# Reshaping a nanobody's interface with archaeal Rpo11

The binder, a nanobody, covers a patch of Rpo11, a subunit of archaeal DNA-directed RNA polymerase. The patch takes in one face of a helix, parts of the strands beside it and the neighbouring loops.

Target sequence: MKVKVVENKTNELKVELDDSTICEALRKELWEDKALVQASYSRKHPIENPILLIQTEGKSAKKALQDAVARLEKKNDEFAKALKAAVK

Starting nanobody: QVQLVESGGGLVQAGGSLRLSCAASGSISGALRSGWYRQAPGKQRELVAAITSAGGTLYADSVKGRFTISRDNAKNTVYLQMNSLKPGDTAVYYCNLVYYIRGDYEDYWGQGTQVTVSS

The predicted pose of the binder on its target:
């Protein structure tokens, strides 16, 4: 998985991701944060990587992305535990 | 303190439309974020639609293409236009506003309005 920072401002972050599924998961998770003003992604051509745009107020865009990643990690851990219990 | 009052809910046939309004007691122009949530009996409250100060929007997958969020800053009102309603849209709908003031996020909720979609 490659992450390329296209723009890095305190309240505006643009990152290029090589996985559209992760990009969509991050976008949805970012909207759970009260600080979020914008989370969207686009690509100019179907074969190009998506660019995730993150805009925030108060909390920095970097922090909001880090918090979104942390929440996704927690959800993944909880799923793994639930799956293990269910398929015993 | 901002108080929110939802209106426009009711009973409607499947395929019908409703427009929800959320009237705020204070200015919404300073709100970072405005949203509509819904909660059906026995389920968790879920985000339906949000619109931000930058004009960004989010819709739940289940309502995308059918619902439209908008706001009127002059009337201090947030709207949810609901078209092509389905029985699965039956829920109490809540309005939410989020402000960022002096380093703190302050959010306000209405008491909700019931939407019931019959088949």
């Amino acid at each position: 998985m490659k992450v390329k920072v296209v723009e890095n401002k305190t309240n505006e972050l643009k990152v290029e991701l090589d996985d559209s599924t992760i990009c969509e998961a991050l976008r949805k998770e970012l909207w759970e944060d009260k600080a979020l003003v914008q989370a969207s992604y686009s690509r100019k051509h179907p074969i190009e990587n998506p660019i995730l745009l993150i805009q925030t107020e108060g909390k920095s865009a970097k922090k909001a992305l880090q918090d979104a990643v942390a929440r996704l990690e927690k959800k993944n851990d909880e799923f793994a535990k639930a799956l293990k219990a269910a398929v015993k | 303190q901002v108080q929110l009052v939802e209106s426009g809910g009711g009973l409607v046939q499947a395929g019908g439309s409703l427009r929800l309004s959320c009237a705020a007691s204070g200015s919404i122009s300073g709100a970072l974020r405005s949203g509509w949530y819904r909660q059906a009996p026995g389920k968790q409250r879920e985000l339906v639609a949000a619109i931000t100060s930058a004009g960004g929007t989010l819709y739940a997958d289940s309502v995308k293409g059918r619902f439209t969020i908008s706001r009127d800053n002059a009337k201090n009102t947030v709207y949810l236009q609901m078209n092509s309603l389905k029985p699965g849209d039956t829920a109490v709908y809540y309005c939410n506003l989020v402000y960022y003031i002096r380093g703190d996020y302050e959010d306000y909720w209405g008491q909700g309005t019931q939407v019931t979609v019959s088949s």

Residues are numbered sequentially along each chain, not by an antibody scheme. The target's helix presents R27, K28 and the broad indole ring of W31, while a strand offers V37 and Q38. One loop runs from D33 to L36, and another from E57 to K59.

All structures and outcomes here come from computation, not from measurement. Each design makes one change to the incumbent, the best sequence so far, and is compared with it.

## Design 1: position 56 in CDR2

Substituting G to L at position 56 reduces predicted affinity for the target. The glycine only grazes the target's W31, V37 and Q38, and with leucine the complex cannot be modelled reliably. A bulky side chain may not fit here. Glycine stays.

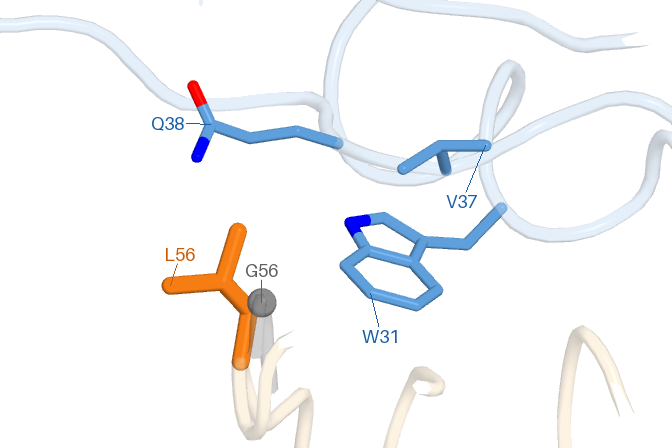
G to L at position 56 beside target W31, V37 and Q38, with the old side chain gray, the new one orange and target residues blue. Dashes in these pictures mark polar contacts in a single prediction; the discussion ignores those that don't recur across predictions.

## Design 2: position 53 in CDR2

If the binder undergoes S to D at position 53, the complex is expected to form far less readily. Serine sits at the fringe of the target's V37 and E57, and aspartate yields no trustworthy pose. Repulsion from E57 is a plausible cause, and serine is kept.

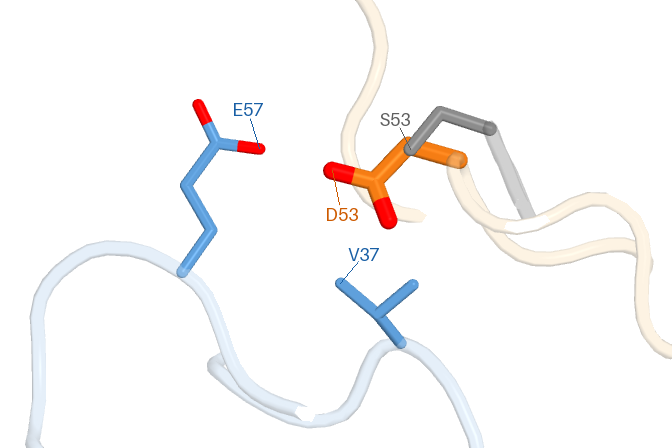
S to D at position 53, overlaid on the earlier pose, with target V37 and E57.

## Design 3: position 58 in CDR2

Against the incumbent, L to M at position 58 is computed to be positive for binding. Both side chains rest against the target's W31, so the contacts alone do not explain the gain. Flexible, unbranched methionine may follow the ring's surface more closely. This design becomes the incumbent.

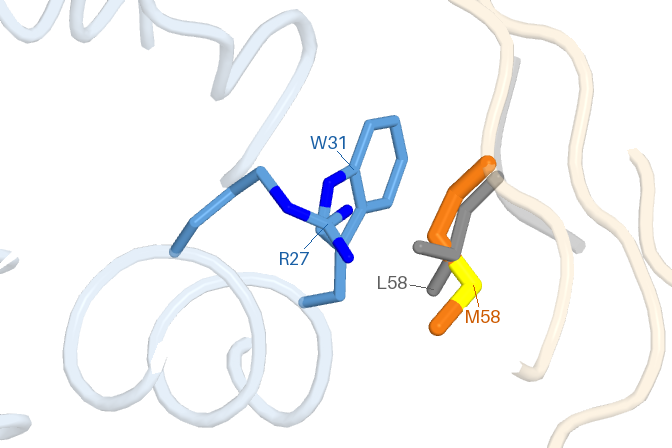
L to M at position 58, with target R27 and W31.

## Design 4: position 56 in CDR2

G to S at position 56 is predicted to be roughly binding-neutral. Serine settles against the target's W31 and Q38, which glycine only brushes, but the binder's A54 loses contact with target V37. The site seems to tolerate a small side chain without rewarding it. The change is not carried forward.

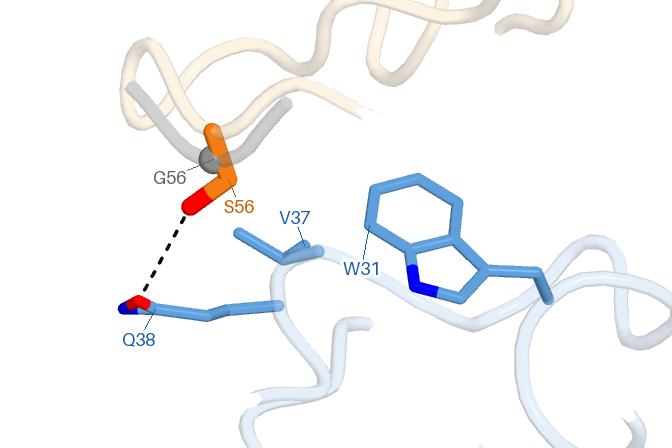
G to S at position 56, with target W31, V37 and Q38.

## Design 5: position 54 in CDR2

Introduced into this binder, A to V at position 54 is a predicted improvement for binding. Like alanine, valine lies against the target's V37, and its extra methyl groups probably bury more nonpolar surface. Although the binder's L32 loses a contact with target A35, this design takes over as incumbent, carrying M58 and V54.

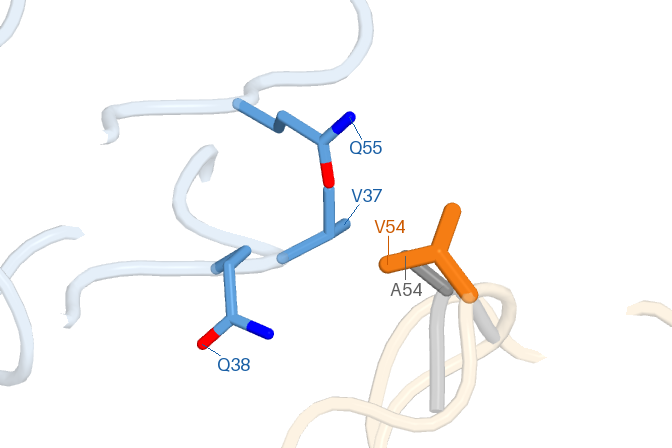
A to V at position 54, with target V37, Q38 and Q55.

## Design 6: position 33 in CDR1

Substituting R to M at position 33 sharply reduces predicted affinity. Arginine hydrogen-bonds to the target backbone at W31 and D33 and leans on W31 and K34. Methionine leaves no dependable model, probably because its side chain cannot donate hydrogen bonds to the carbonyls at the helix's end. Arginine stays.

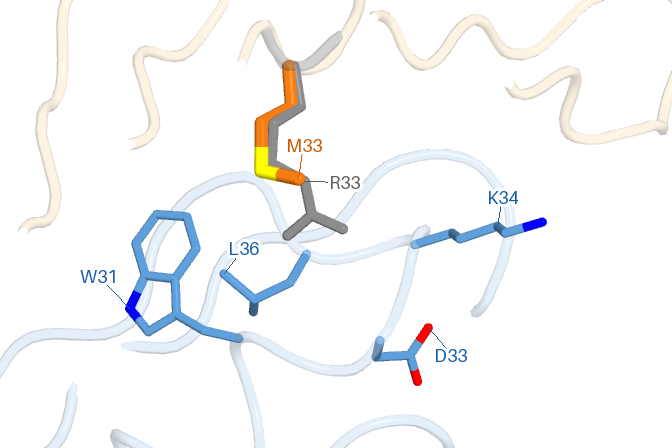
R to M at position 33, overlaid on the earlier pose, with target W31, D33, K34 and L36.

## Design 7: position 102 in CDR3

With R to N at position 102, the complex is expected to form about as readily. Neither residue makes lasting contact with the target, which likely explains why removing the charge matters so little. The incumbent stands.

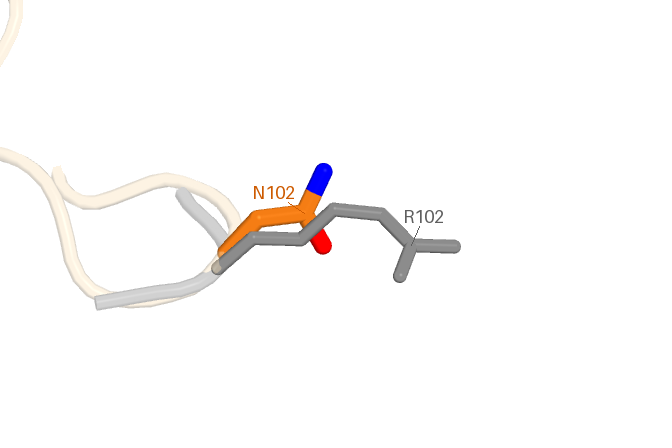
R to N at position 102, with no target residue near enough to draw.

## Design 8: position 107 in CDR3

The computed outcome of D to N at position 107 is strongly negative for binding. Aspartate forms a salt bridge with the target's K34, whereas the asparagine variant finds no convincing pose. The two side chains are almost the same shape, so the charge is probably what counts. D107 remains.

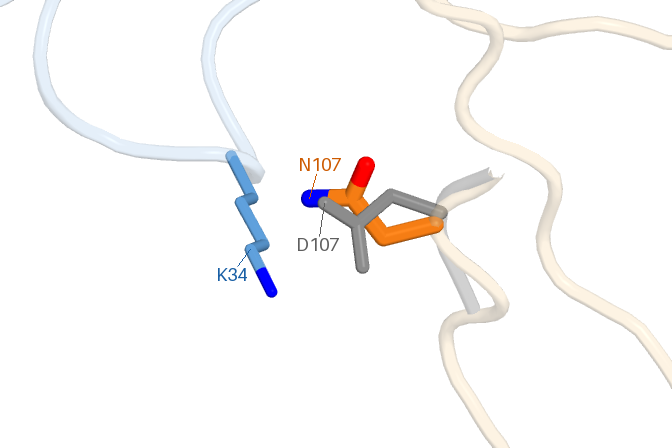
D to N at position 107, overlaid on the earlier pose, with target K34.

## Design 9: position 105 in CDR3

Y to W at position 105 is a predicted loss for binding. Tyrosine lies along the target's K34 and A35 and hydrogen-bonds to the backbone of E57 and K59, bridging the loops. Tryptophan keeps the packing and adds G58, while the binder's V98 reaches K34, but the hydrogen bonds disappear. Extra contact apparently cannot replace them, and tyrosine is retained.

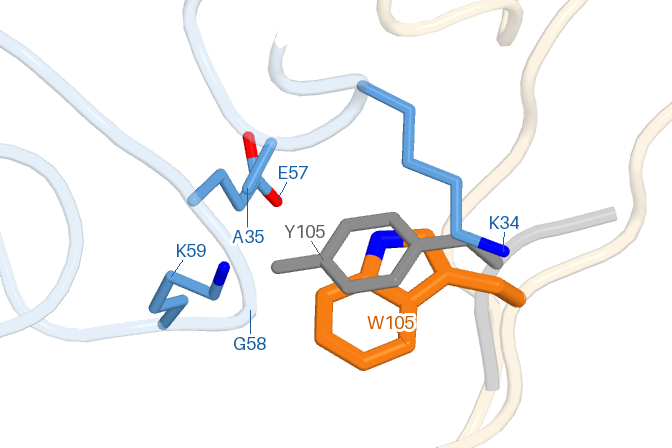
Y to W at position 105, with target K34, A35, E57, G58 and K59.

## Design 10: position 105 in CDR3

In this binder, Y to D at position 105 is a severe setback for predicted binding. No reliable pose emerges. Aspartate lacks tyrosine's ring and hydroxyl, and its negative charge is likely a poor match for the target's backbone carbonyls and nearby E57. The incumbent holds.

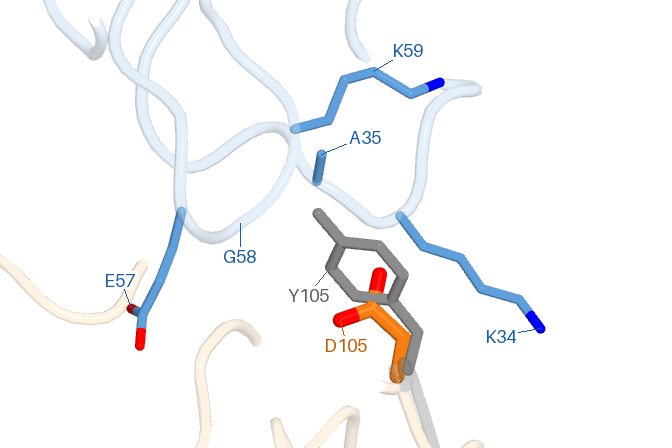
Y to D at position 105, overlaid on the earlier pose, with target K34, A35, E57, G58 and K59.

## Design 11: position 32 in CDR1

Substituting L to I at position 32 enhances predicted affinity. Leucine touches the target's V37 and E57, while isoleucine keeps only E57. Elsewhere, the binder's L47 now meets target W31, and its V98 meets target K34. The benefit may therefore be indirect, with the shifted branch letting the nanobody sit more snugly. I32 joins V54 and M58 in the new incumbent.

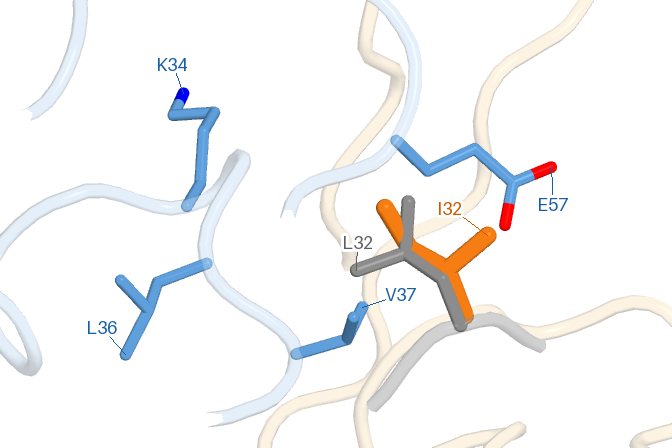
L to I at position 32, with target K34, L36, V37 and E57.

## Design 12: position 50 in CDR2

If the binder undergoes A to W at position 50, the complex is expected to form much less readily. Alanine tucks against the target's W31, but tryptophan makes no consistent target contact. The binder's L47 also leaves W31, its Y100 leaves target E57, and its D61 moves away from the like-charged target E24. The large ring probably crowds the space W31 needs. Alanine stays.

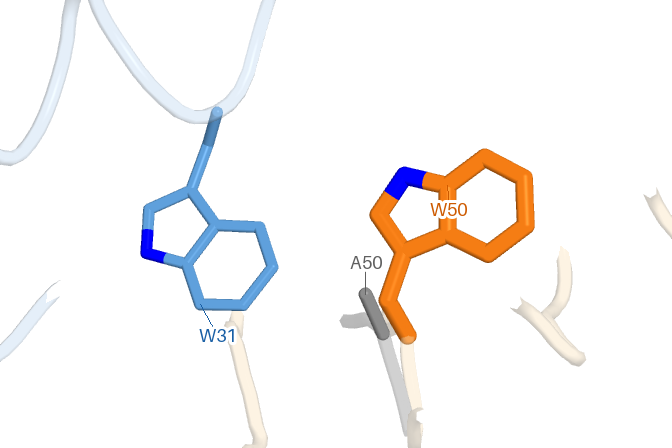
A to W at position 50, with target W31.

## Design 13: position 100 in CDR3

Relative to the incumbent, Y to R at position 100 is computed to be negative for binding. Arginine covers the target's E57 and G58 as tyrosine does, without forming a salt bridge. The binder's R33 loses a hydrogen bond that the incumbent makes to the backbone of target L36, and D107 replaces V98 in packing against target K34. Tyrosine, which may help seat these other residues, is kept.

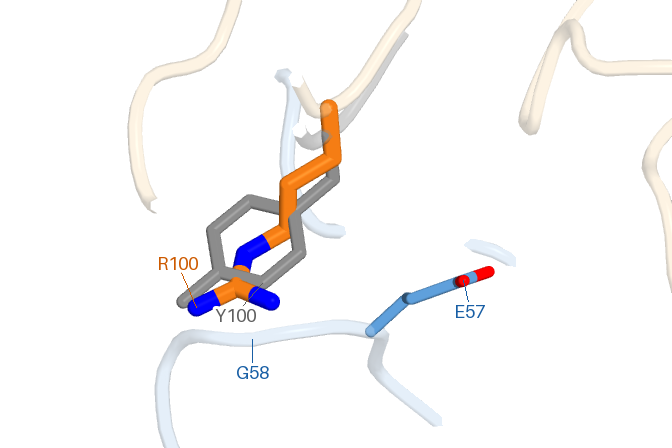
Y to R at position 100, with target E57 and G58.

## Design 14: position 100 in CDR3

Y to K at position 100 is a large predicted loss for binding. Lysine also reaches the target's E57 and G58, and again the binder's R33 lets go of L36 and its V98 of K34. A nearby glutamate does not guarantee that a positive charge helps. The contacts do not show why lysine fares worse than arginine, and the incumbent is unchanged.

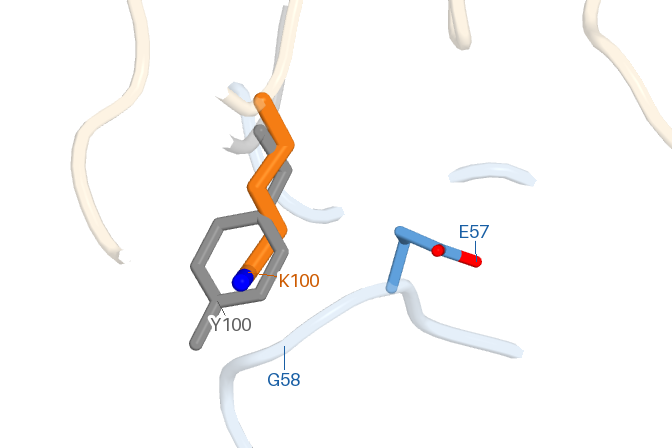
Y to K at position 100, with target E57 and G58.

## Design 15: position 52 in CDR2

Introduced here, T to F at position 52 is a major setback for predicted binding. Threonine nestles against the target's W31 and V37 and hydrogen-bonds to the V37 backbone. Phenylalanine extends the packing to Q38 but gives up that bond. The binder's D107 gains packing against target K34, yet its R33 loses the hydrogen bond to W31 and its D61 the salt bridge to K28. The ring seems to buy surface at the cost of polar anchors, so threonine stays.

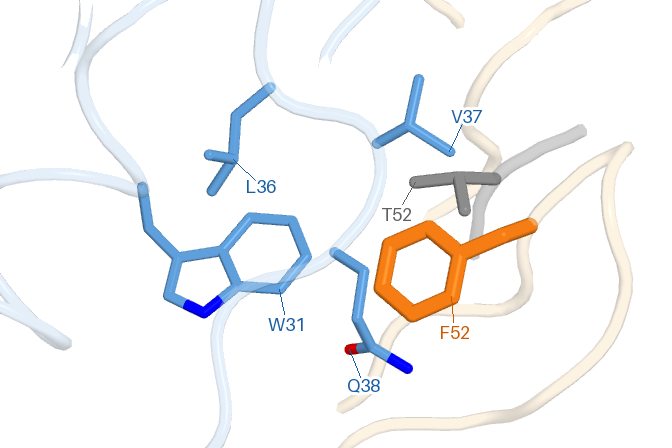
T to F at position 52, with target W31, L36, V37 and Q38.

## Design 16: position 100 in CDR3

Substituting Y to L at position 100 reduces predicted affinity. Leucine still lies on the target's E57 and G58, and the binder's S53 gains a hydrogen bond to E57. However, the binder's R33, L47 and V98 lose their respective contacts with L36, W31 and K34. Since an uncharged replacement also falls short, tyrosine's flat ring probably matters. Y100 remains.

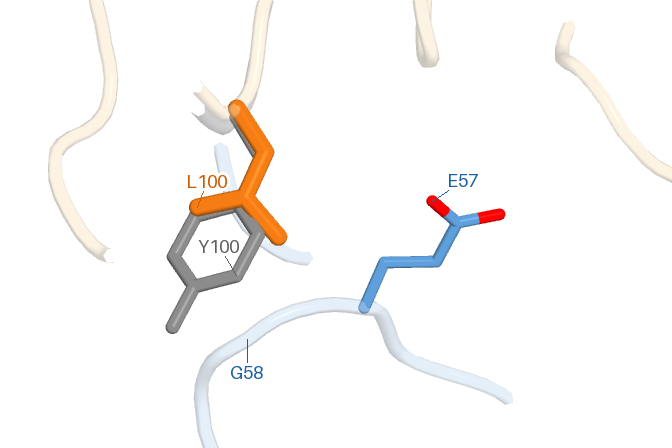
Y to L at position 100, with target E57 and G58.

## Design 17: position 33 in CDR1

With R to N at position 33, the complex is expected to form far less readily. The incumbent's arginine rests on the target's W31 and hydrogen-bonds to the backbone of W31, D33 and L36, while asparagine gives no credible pose. Methionine offers length and asparagine a donor, but the site appears to need both, perhaps with the charge too. Arginine is retained.

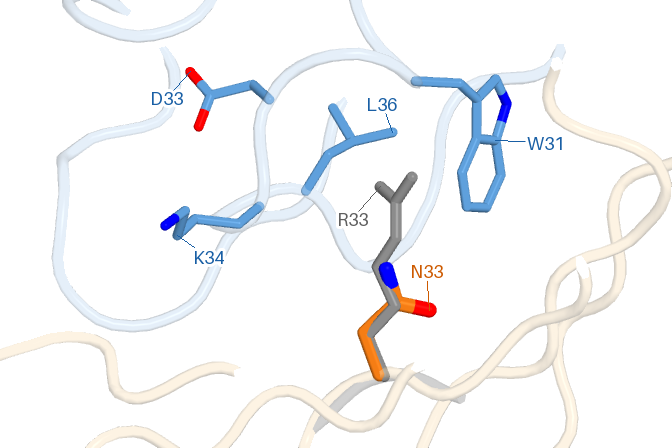
R to N at position 33, overlaid on the earlier pose, with target W31, D33, K34 and L36.

## Design 18: position 105 in CDR3

The computed outcome of Y to S at position 105 is negative for binding. Serine touches the target's K34 and makes a backbone hydrogen bond with it, and the binder's D107 also packs there. Tyrosine's contacts with target A35, E57 and K59 are gone, suggesting that a hydroxyl needs the ring's reach to bridge the loops. The incumbent stands.

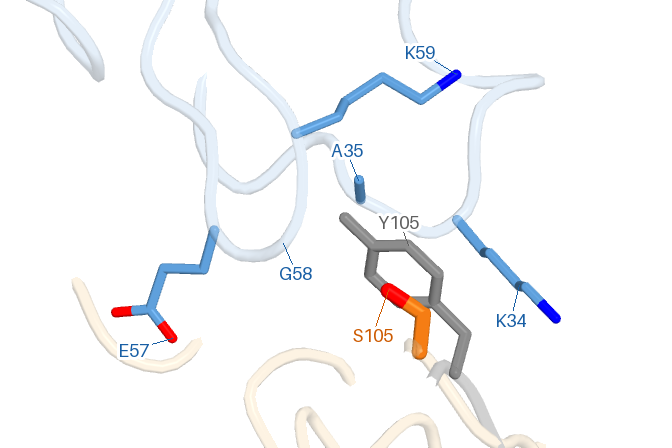
Y to S at position 105, with target K34, A35, E57, G58 and K59.

## Design 19: position 100 in CDR3

Y to E at position 100 is a steep predicted loss for binding. Tyrosine's packing against the target's E57 and G58 gives way to a complex that cannot be placed with confidence. Glutamate removes the ring and likely repels E57 as well. Tyrosine stays.

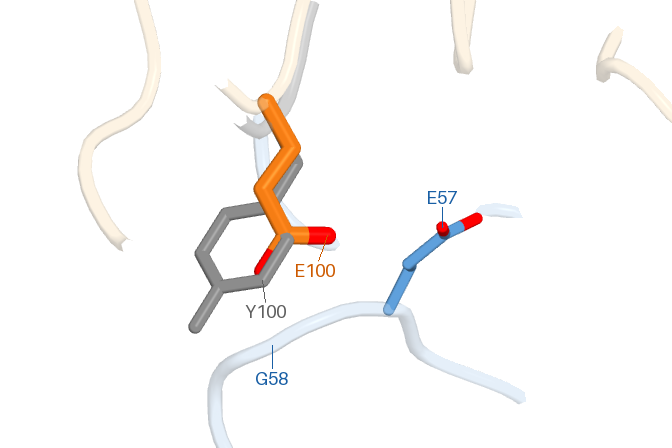
Y to E at position 100, overlaid on the earlier pose, with target E57 and G58.

## What this target wants from a binder

The best design overall is design 11, which carries L to I at position 32, A to V at position 54 and L to M at position 58. It is predicted to bind far better than the starting nanobody, and its interface is modelled with confidence.

Final nanobody: QVQLVESGGGLVQAGGSLRLSCAASGSISGAIRSGWYRQAPGKQRELVAAITSVGGTMYADSVKGRFTISRDNAKNTVYLQMNSLKPGDTAVYYCNLVYYIRGDYEDYWGQGTQVTVSS

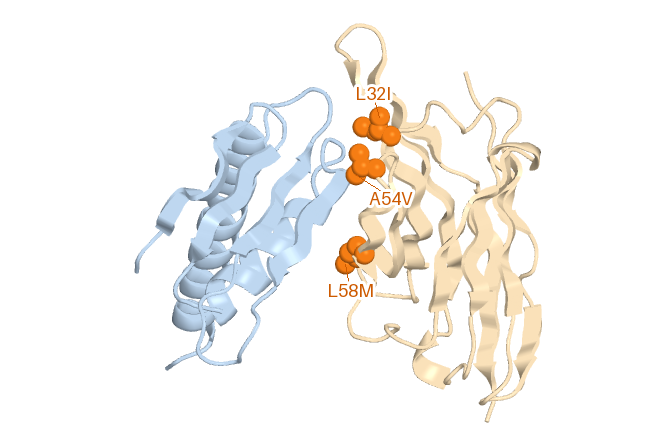
The whole final complex, with the target pale blue, the binder pale orange and the side chains that differ from the start as orange spheres.

The predictions favor a close, mostly nonpolar fit around the target's W31 and V37. On the binder, that means small A50, flexible M58 and compact V54, with L47 alongside and T52 bonding to the target backbone. Nearby, I32 lies against target E57.

They also favor keeping the binder's polar anchors: long R33 for the target backbone at W31, D33 and L36, and negative D107 for target K34. The binder's D61 pairs with target K28, though no design tests it directly. Tyrosine beats every alternative tried at positions 100 and 105, the first covering target E57 and G58 and the second bridging the loops.

The changes to avoid, by these predictions, are added bulk at binder positions 50, 52 and 56, negative charge near target E57 at positions 53, 100 and 105, and positive charge in place of Y100. The gains come from modest hydrophobic adjustments that leave the hydrogen bonds and salt bridges intact.